# Side-chain changes at the interface of a minibinder and a tetratricopeptide repeat protein

An arginine stands out on the helical binding surface of this tetratricopeptide repeat protein from Actinomycetes. It pairs with a glutamate of the starting design, an 82-residue minibinder, and also meets tyrosines from the binder's second helix and the following loop. All structures and binding effects here are model predictions, and experiments might show something different.

Target sequence: MLGKNDPHTLSLADNLASDLHMLGHYTAARDLNRDTLDRSRRVLGEDHPQTMALVINLAADLYGLGEYAAARDMHQEALDRSRRLLGDDHPETLRSATNLARDLRALSEHAAARNLDRDTLDRSRRVLGDNHPHTLTSARSLAEDLCALGEHAAAEALQHWIDSHGS

Starting binder: MSLTPEEKIRLLRELDEKAERALEEVKKKDLSDPEVRREVLEEAFRLYDEELEIVGPDNPYYGGVFQKLAEMAIAVRRAAAQ

Folding the sequences together gives this model.
Amino acid sequence: MLGKNDPHTLSLADNLASDLHMLGHYTAARDLNRDTLDRSRRVLGEDHPQTMALVINLAADLYGLGEYAAARDMHQEALDRSRRLLGDDHPETLRSATNLARDLRALSEHAAARNLDRDTLDRSRRVLGDNHPHTLTSARSLAEDLCALGEHAAAEALQHWIDSHGS
Amino acid sequence: MSLTPEEKIRLLRELDEKAERALEEVKKKDLSDPEVRREVLEEAFRLYDEELEIVGPDNPYYGGVFQKLAEMAIAVRRAAAQ
Repeated sequence: MLGKNDPHTLSLADNLASDLHMLGHYTAARDLNRDTLDRSRRVLGEDHPQTMALVINLAADLYGLGEYAAARDMHQEALDRSRRLLGDDHPETLRSATNLARDLRALSEHAAARNLDRDTLDRSRRVLGDNHPHTLTSARSLAEDLCALGEHAAAEALQHWIDSHGS
Repeated sequence: MSLTPEEKIRLLRELDEKAERALEEVKKKDLSDPEVRREVLEEAFRLYDEELEIVGPDNPYYGGVFQKLAEMAIAVRRAAAQ
């Protein structure tokens, strides 16, 4: 029988928290992820991908609960770590950047979100291609940021680009 | 049609088992060989795409599949640096 701090057991807890979040049970997901993160830090260390995922997921729970500043801080920590461990161009690093940009938009930090989404889009186009779902998501995120900043001509141009590659 | 949350949960657990097996195979490979490193990264990208097909690119949550893919990428990067 595996111990409760064993990596396999911690992975099962991550899956349960993901299930809870997907079902809209954000408080339960947050509580489970908080406890699991504490254990993961002790057992696996701060730089382990499982610990990194727990930080990301706890941030997503906090976002679901409307705690956007706390989510932003945790997503920033996770993104910095992902860049160091996986590289700037790794698809999971790009997903992490997208999560942070969403927090920034919720906090009305549109210039920061725009800068991050522009970088993410450029990288996603090179790594994943122009028709990849994540690339299109990054483009839509950037268009949203541009609109919020009053850069409507640029947002419209980008929306035309999205339409020619999406659907 | 879009998947229900229950269908996504089931598919993600199946994918997580697949990713676990892929990670275990990486531990047996000679990562000093650049061709082997390329193949590992390609497998990880395929699993990443399978995850996105289930949850969509907007999903903020990282499940067990992410952990396995990240471990594969880290192993490749460390081996390449040696």

Each candidate makes one change to the current lead, initially the starting binder.

## The central loop and nearby helix 3

Y61→A truncates a loop tyrosine that lies against target A17, S18, H21, N57 and A60 and hydrogen-bonds to N33 and D61. Predicted binding is about the same, and the change is not kept. The binder shifts: A61 meets target R95 and N99, while binder Y62 reaches target S18 and H21, perhaps compensating for the missing ring.

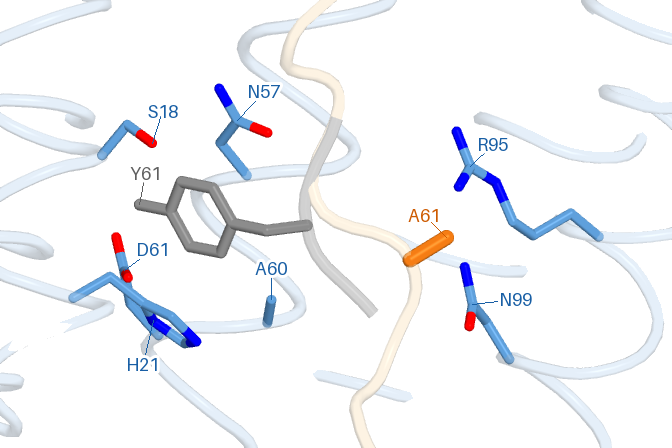
Y61→A, with the old side chain in gray, the new one in orange and target residues, including H21, D61 and R95, in blue. Dashes in these pictures mark polar contacts in a single prediction; the text follows the consensus of the predictions, so the two can differ.

K68→N replaces a helix 3 lysine that hydrogen-bonds to target S11. The modelled interaction holds steady, and the current lead stays. N68 has no lasting target contact, which suggests that the bond contributes little.

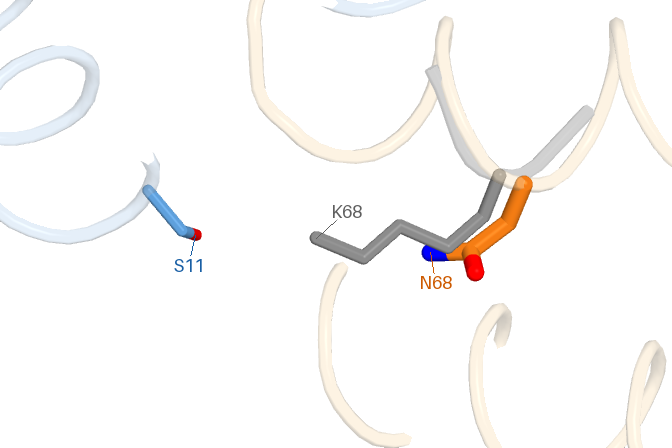
K68→N beside target S11.

Loop residue Y62 touches target A53, I56, E92 and R95 and hydrogen-bonds to the backbone of E92 and S96. With Y62→V, the candidate is a better predicted binder and becomes the current lead. Valine retains target A53, I56 and a backbone bond to N57, and binder F66 now also reaches target I56. A compact side chain may let this nonpolar patch fit together more closely.

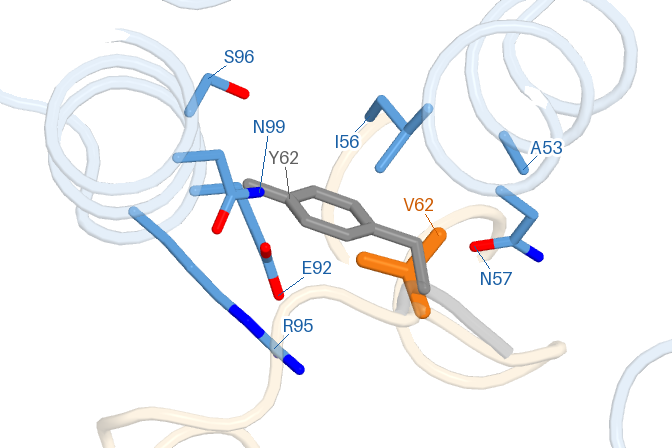
Y62→V among target A53, I56, N57, E92 and R95.

P60→L alters a loop proline resting on target A60 and R102. Predicted stability hardly moves, so proline stays. Leucine keeps those neighbors and adds target Y63, but touches N99 without the former backbone hydrogen bond. The gains and loss may cancel.

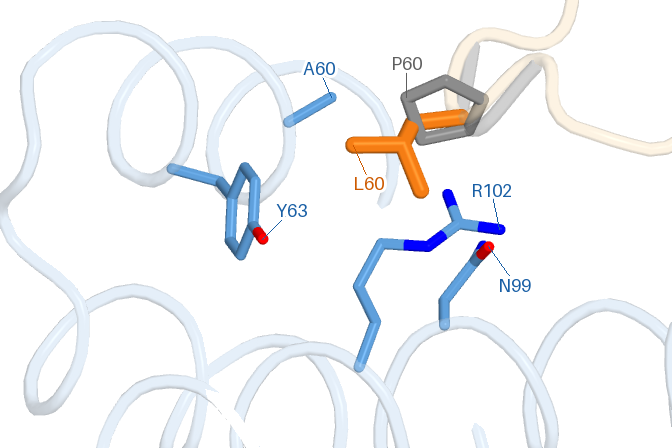
P60→L with target A60, Y63, N99 and R102.

F66→W enlarges the helix 3 ring that covers target M52, A53, I56 and E92. This candidate is a comparable predicted binder and is not carried forward. Tryptophan adds target P49 and a hydrogen bond to E92, so the site seems to accept a larger ring without rewarding it.

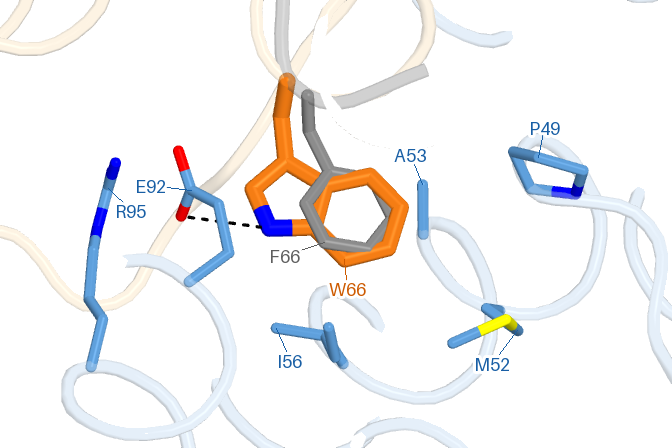
F66→W against target P49, M52, A53, I56 and E92.

Q67→F puts a ring in place of the adjacent glutamine, which touches target P49. The modelled interaction gets weaker, and glutamine is retained. Phenylalanine reaches both target P49 and Q50, so lost contact does not explain the result. A bulky ring may sit poorly in these partly polar surroundings.

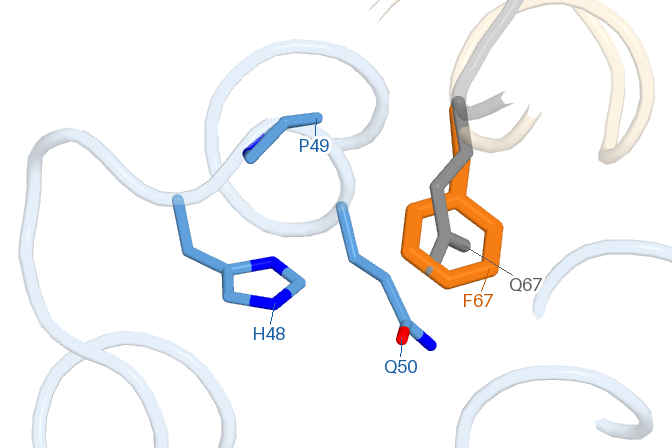
Q67→F near target H48, P49 and Q50.

## Helix 1

I9→K introduces a positive charge where isoleucine leans on target D19. The candidate is a far poorer predicted binder and is set aside. Lysine forms a salt bridge with target D19, but binder R13 loses its own, and binder Y61 loses its contact with target A60 and its bond to D61. The lysine probably competes with an existing pairing and disturbs the wider fit.

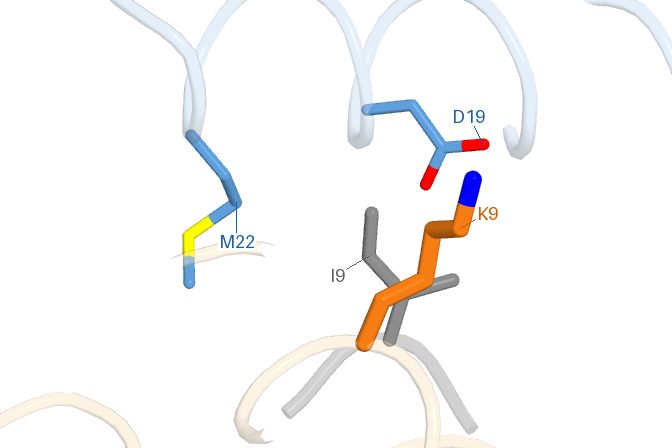
I9→K beside target D19 and M22.

## Helices 2 and 3

A70→V enlarges a helix 3 alanine in contact with target P49. The change is predicted to stabilize the complex and joins V62 in the current lead. Valine spans target P49 and L86, plausibly filling a hydrophobic gap. Binder Q67 also gains a hydrogen bond to target D14, although binder I74 loses touch with target L86.

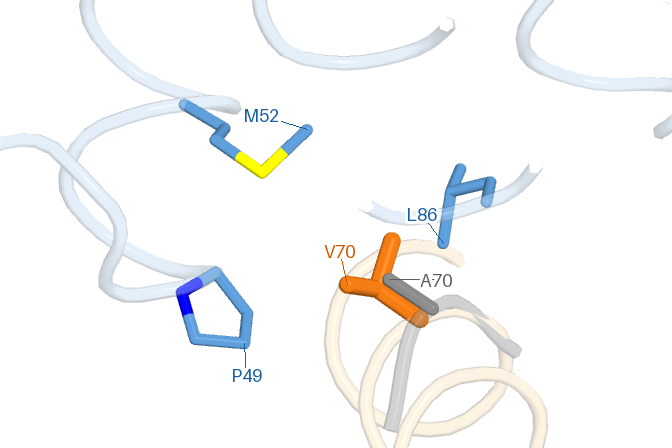
A70→V with target P49, M52 and L86.

On helix 2, Y48 lies across target P91 and E92. Y48→D yields a poorer predicted binder and is dropped. Aspartate hydrogen-bonds to target H134 but sits near the negative charge of E92. Repulsion and loss of the ring may both contribute.

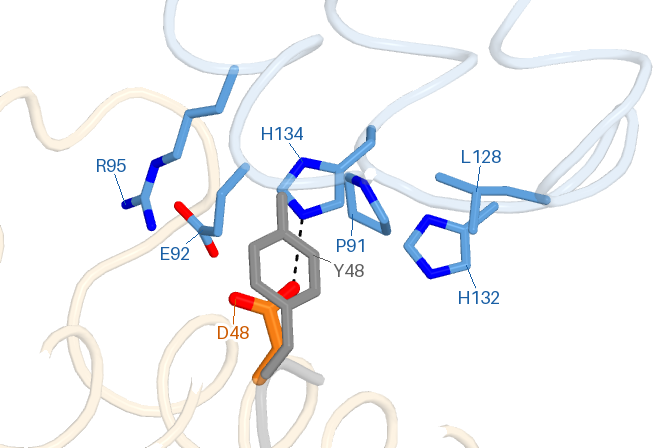
Y48→D near target P91, E92 and H134.

F66→G removes the helix 3 side chain seated against target M52, A53, I56 and E92. This is predicted to destabilize the complex, so phenylalanine remains. Glycine only grazes target E92. Binder V70 picks up target M52 and E92, apparently too little to replace the ring.

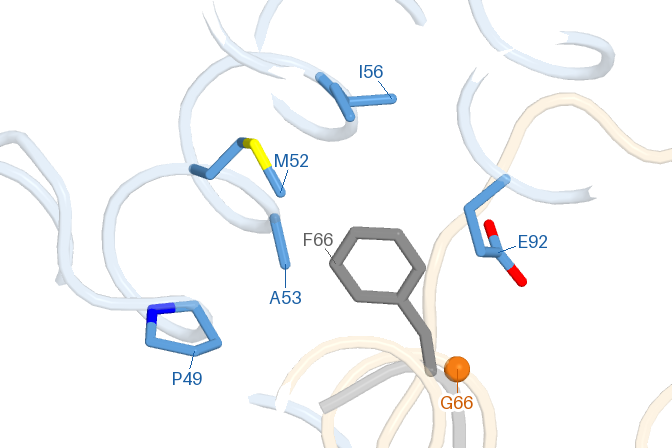
F66→G facing target M52, A53, I56 and E92.

Y48→V offers a small, uncharged substitute for the helix 2 ring on target P91 and E92. The modelled interaction weakens, leaving the current lead in place. Valine retains only target P91. Since both valine and aspartate fall short, the missing ring is a likelier common cause than charge.

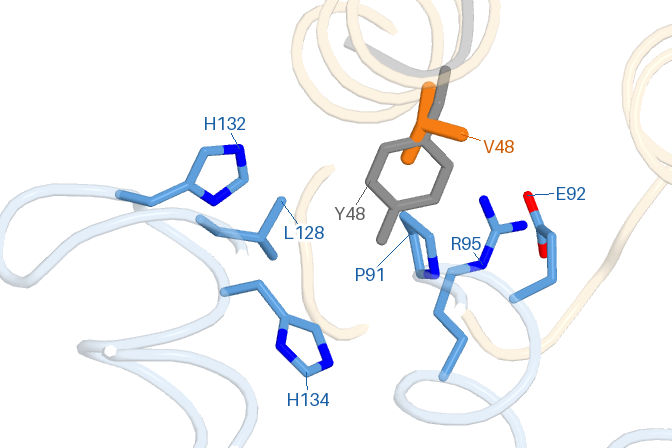
Y48→V with target P91, E92, R95 and H134.

R77→S shortens a helix 3 arginine that touches target L86 and hydrogen-bonds to the backbone of L85. The result is a poorer predicted binder, and arginine is kept. Serine makes no persistent contact, presumably because it cannot reach the end of that target helix.

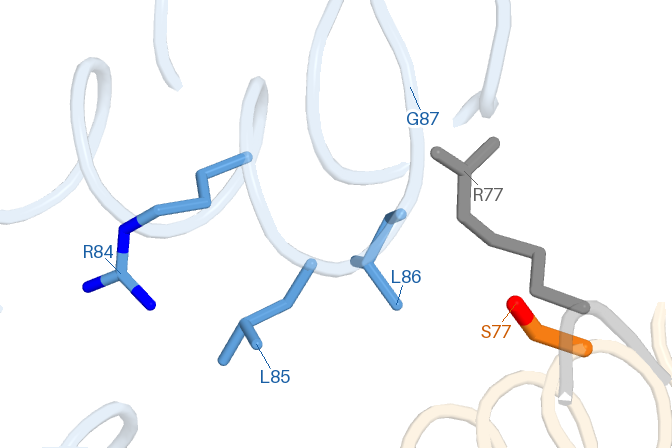
R77→S opposite target R84, L85, L86 and G87.

V70→G strips away the helix 3 side chain bridging target P49 and L86. The modelled interaction gets much weaker, and valine stays. Glycine scarcely brushes either residue. The order of valine, alanine and glycine here suggests that hydrophobic filling matters, and glycine may also loosen the helix.

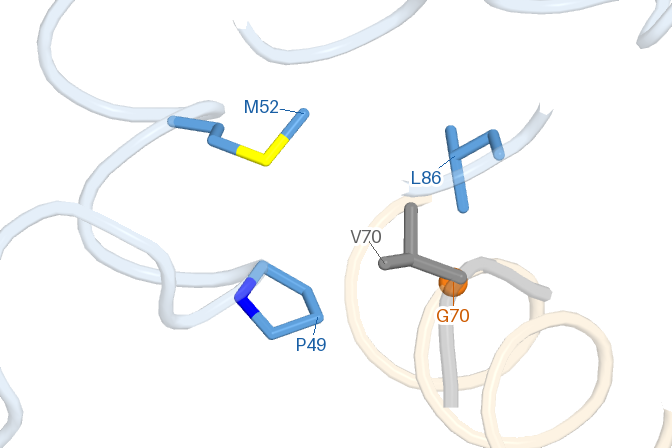
V70→G beside target P49, M52 and L86.

D49→N neutralizes a helix 2 aspartate that hydrogen-bonds to target H132. The candidate is a better predicted binder and takes over as the current lead. Asparagine preserves the bond, while binder F45 reaches target L128 and binder Y48 touches and hydrogen-bonds to target H134. Removing the charge may help the helix settle against this region.

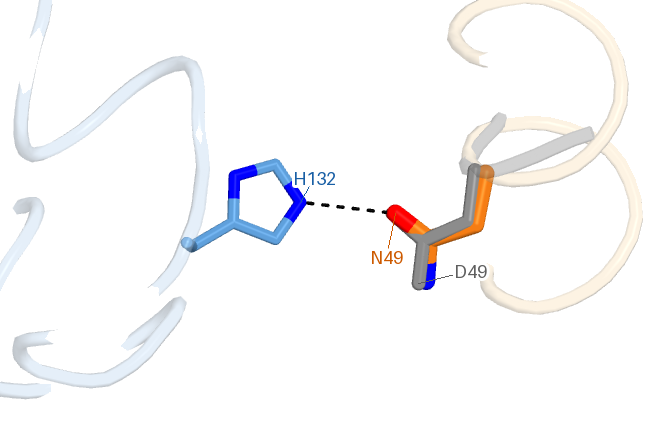
D49→N next to target H132.

## Polar contacts of helix 3 and the loop

In the current lead, Q67 hydrogen-bonds to target D14 and touches P49 and Q50. Q67→V leaves predicted binding essentially unchanged and is not adopted. Valine gives up the bond but keeps the other contacts. The bond thus appears dispensable, and phenylalanine's penalty more likely reflects size or shape than lost polarity.

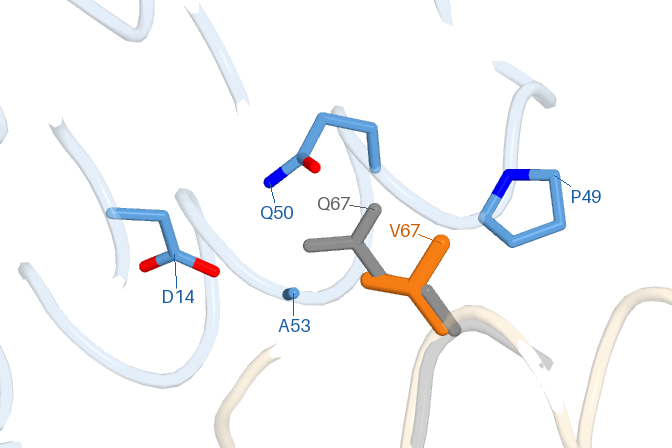
Q67→V among target D14, P49, Q50 and A53.

Y61→V replaces the loop ring that contacts target S18, H21, N57 and A60 and hydrogen-bonds to N33 and D61. The modelled interaction is about as strong as before, and tyrosine remains. Valine meets target H21, M22 and N57, and binder P60 also reaches target H21. As with alanine, substitute contacts seem to offset the loss.

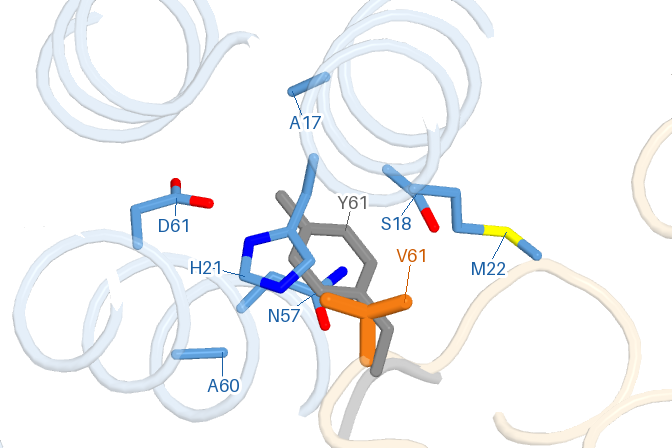
Y61→V with target S18, H21, M22, N57 and D61.

## The whole interface

The best design combines Y62→V, A70→V and D49→N. It is a far better predicted binder than the start, with a confidently modelled interface.

Final binder: MSLTPEEKIRLLRELDEKAERALEEVKKKDLSDPEVRREVLEEAFRLYNEELEIVGPDNPYVGGVFQKLVEMAIAVRRAAAQ

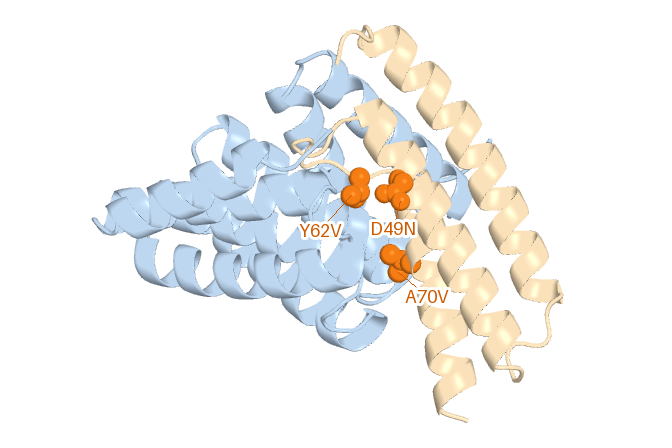
The final complex, with the target in pale blue, the binder in pale orange and the changed side chains as orange spheres.

The predictions favor nonpolar coverage of target P49, M52, A53, I56 and L86, supplied by compact valines at binder positions 62 and 70 and an aromatic ring at 66. Around this patch, they favor tyrosine at 48 against target P91 and E92, a neutral amide at 49 for target H132, and a long arginine at 77 for the backbone of target L85. On helix 1, they prefer isoleucine at 9, leaving binder R13 paired with target D19.

Binder positions 60, 61 and 68 tolerate the replacements tried, despite the extensive contacts of Y61, and 67 accepts glutamine or valine. The predictions argue against glycine at 66 or 70, short side chains at 48 or 77, phenylalanine at 67 and lysine at 9.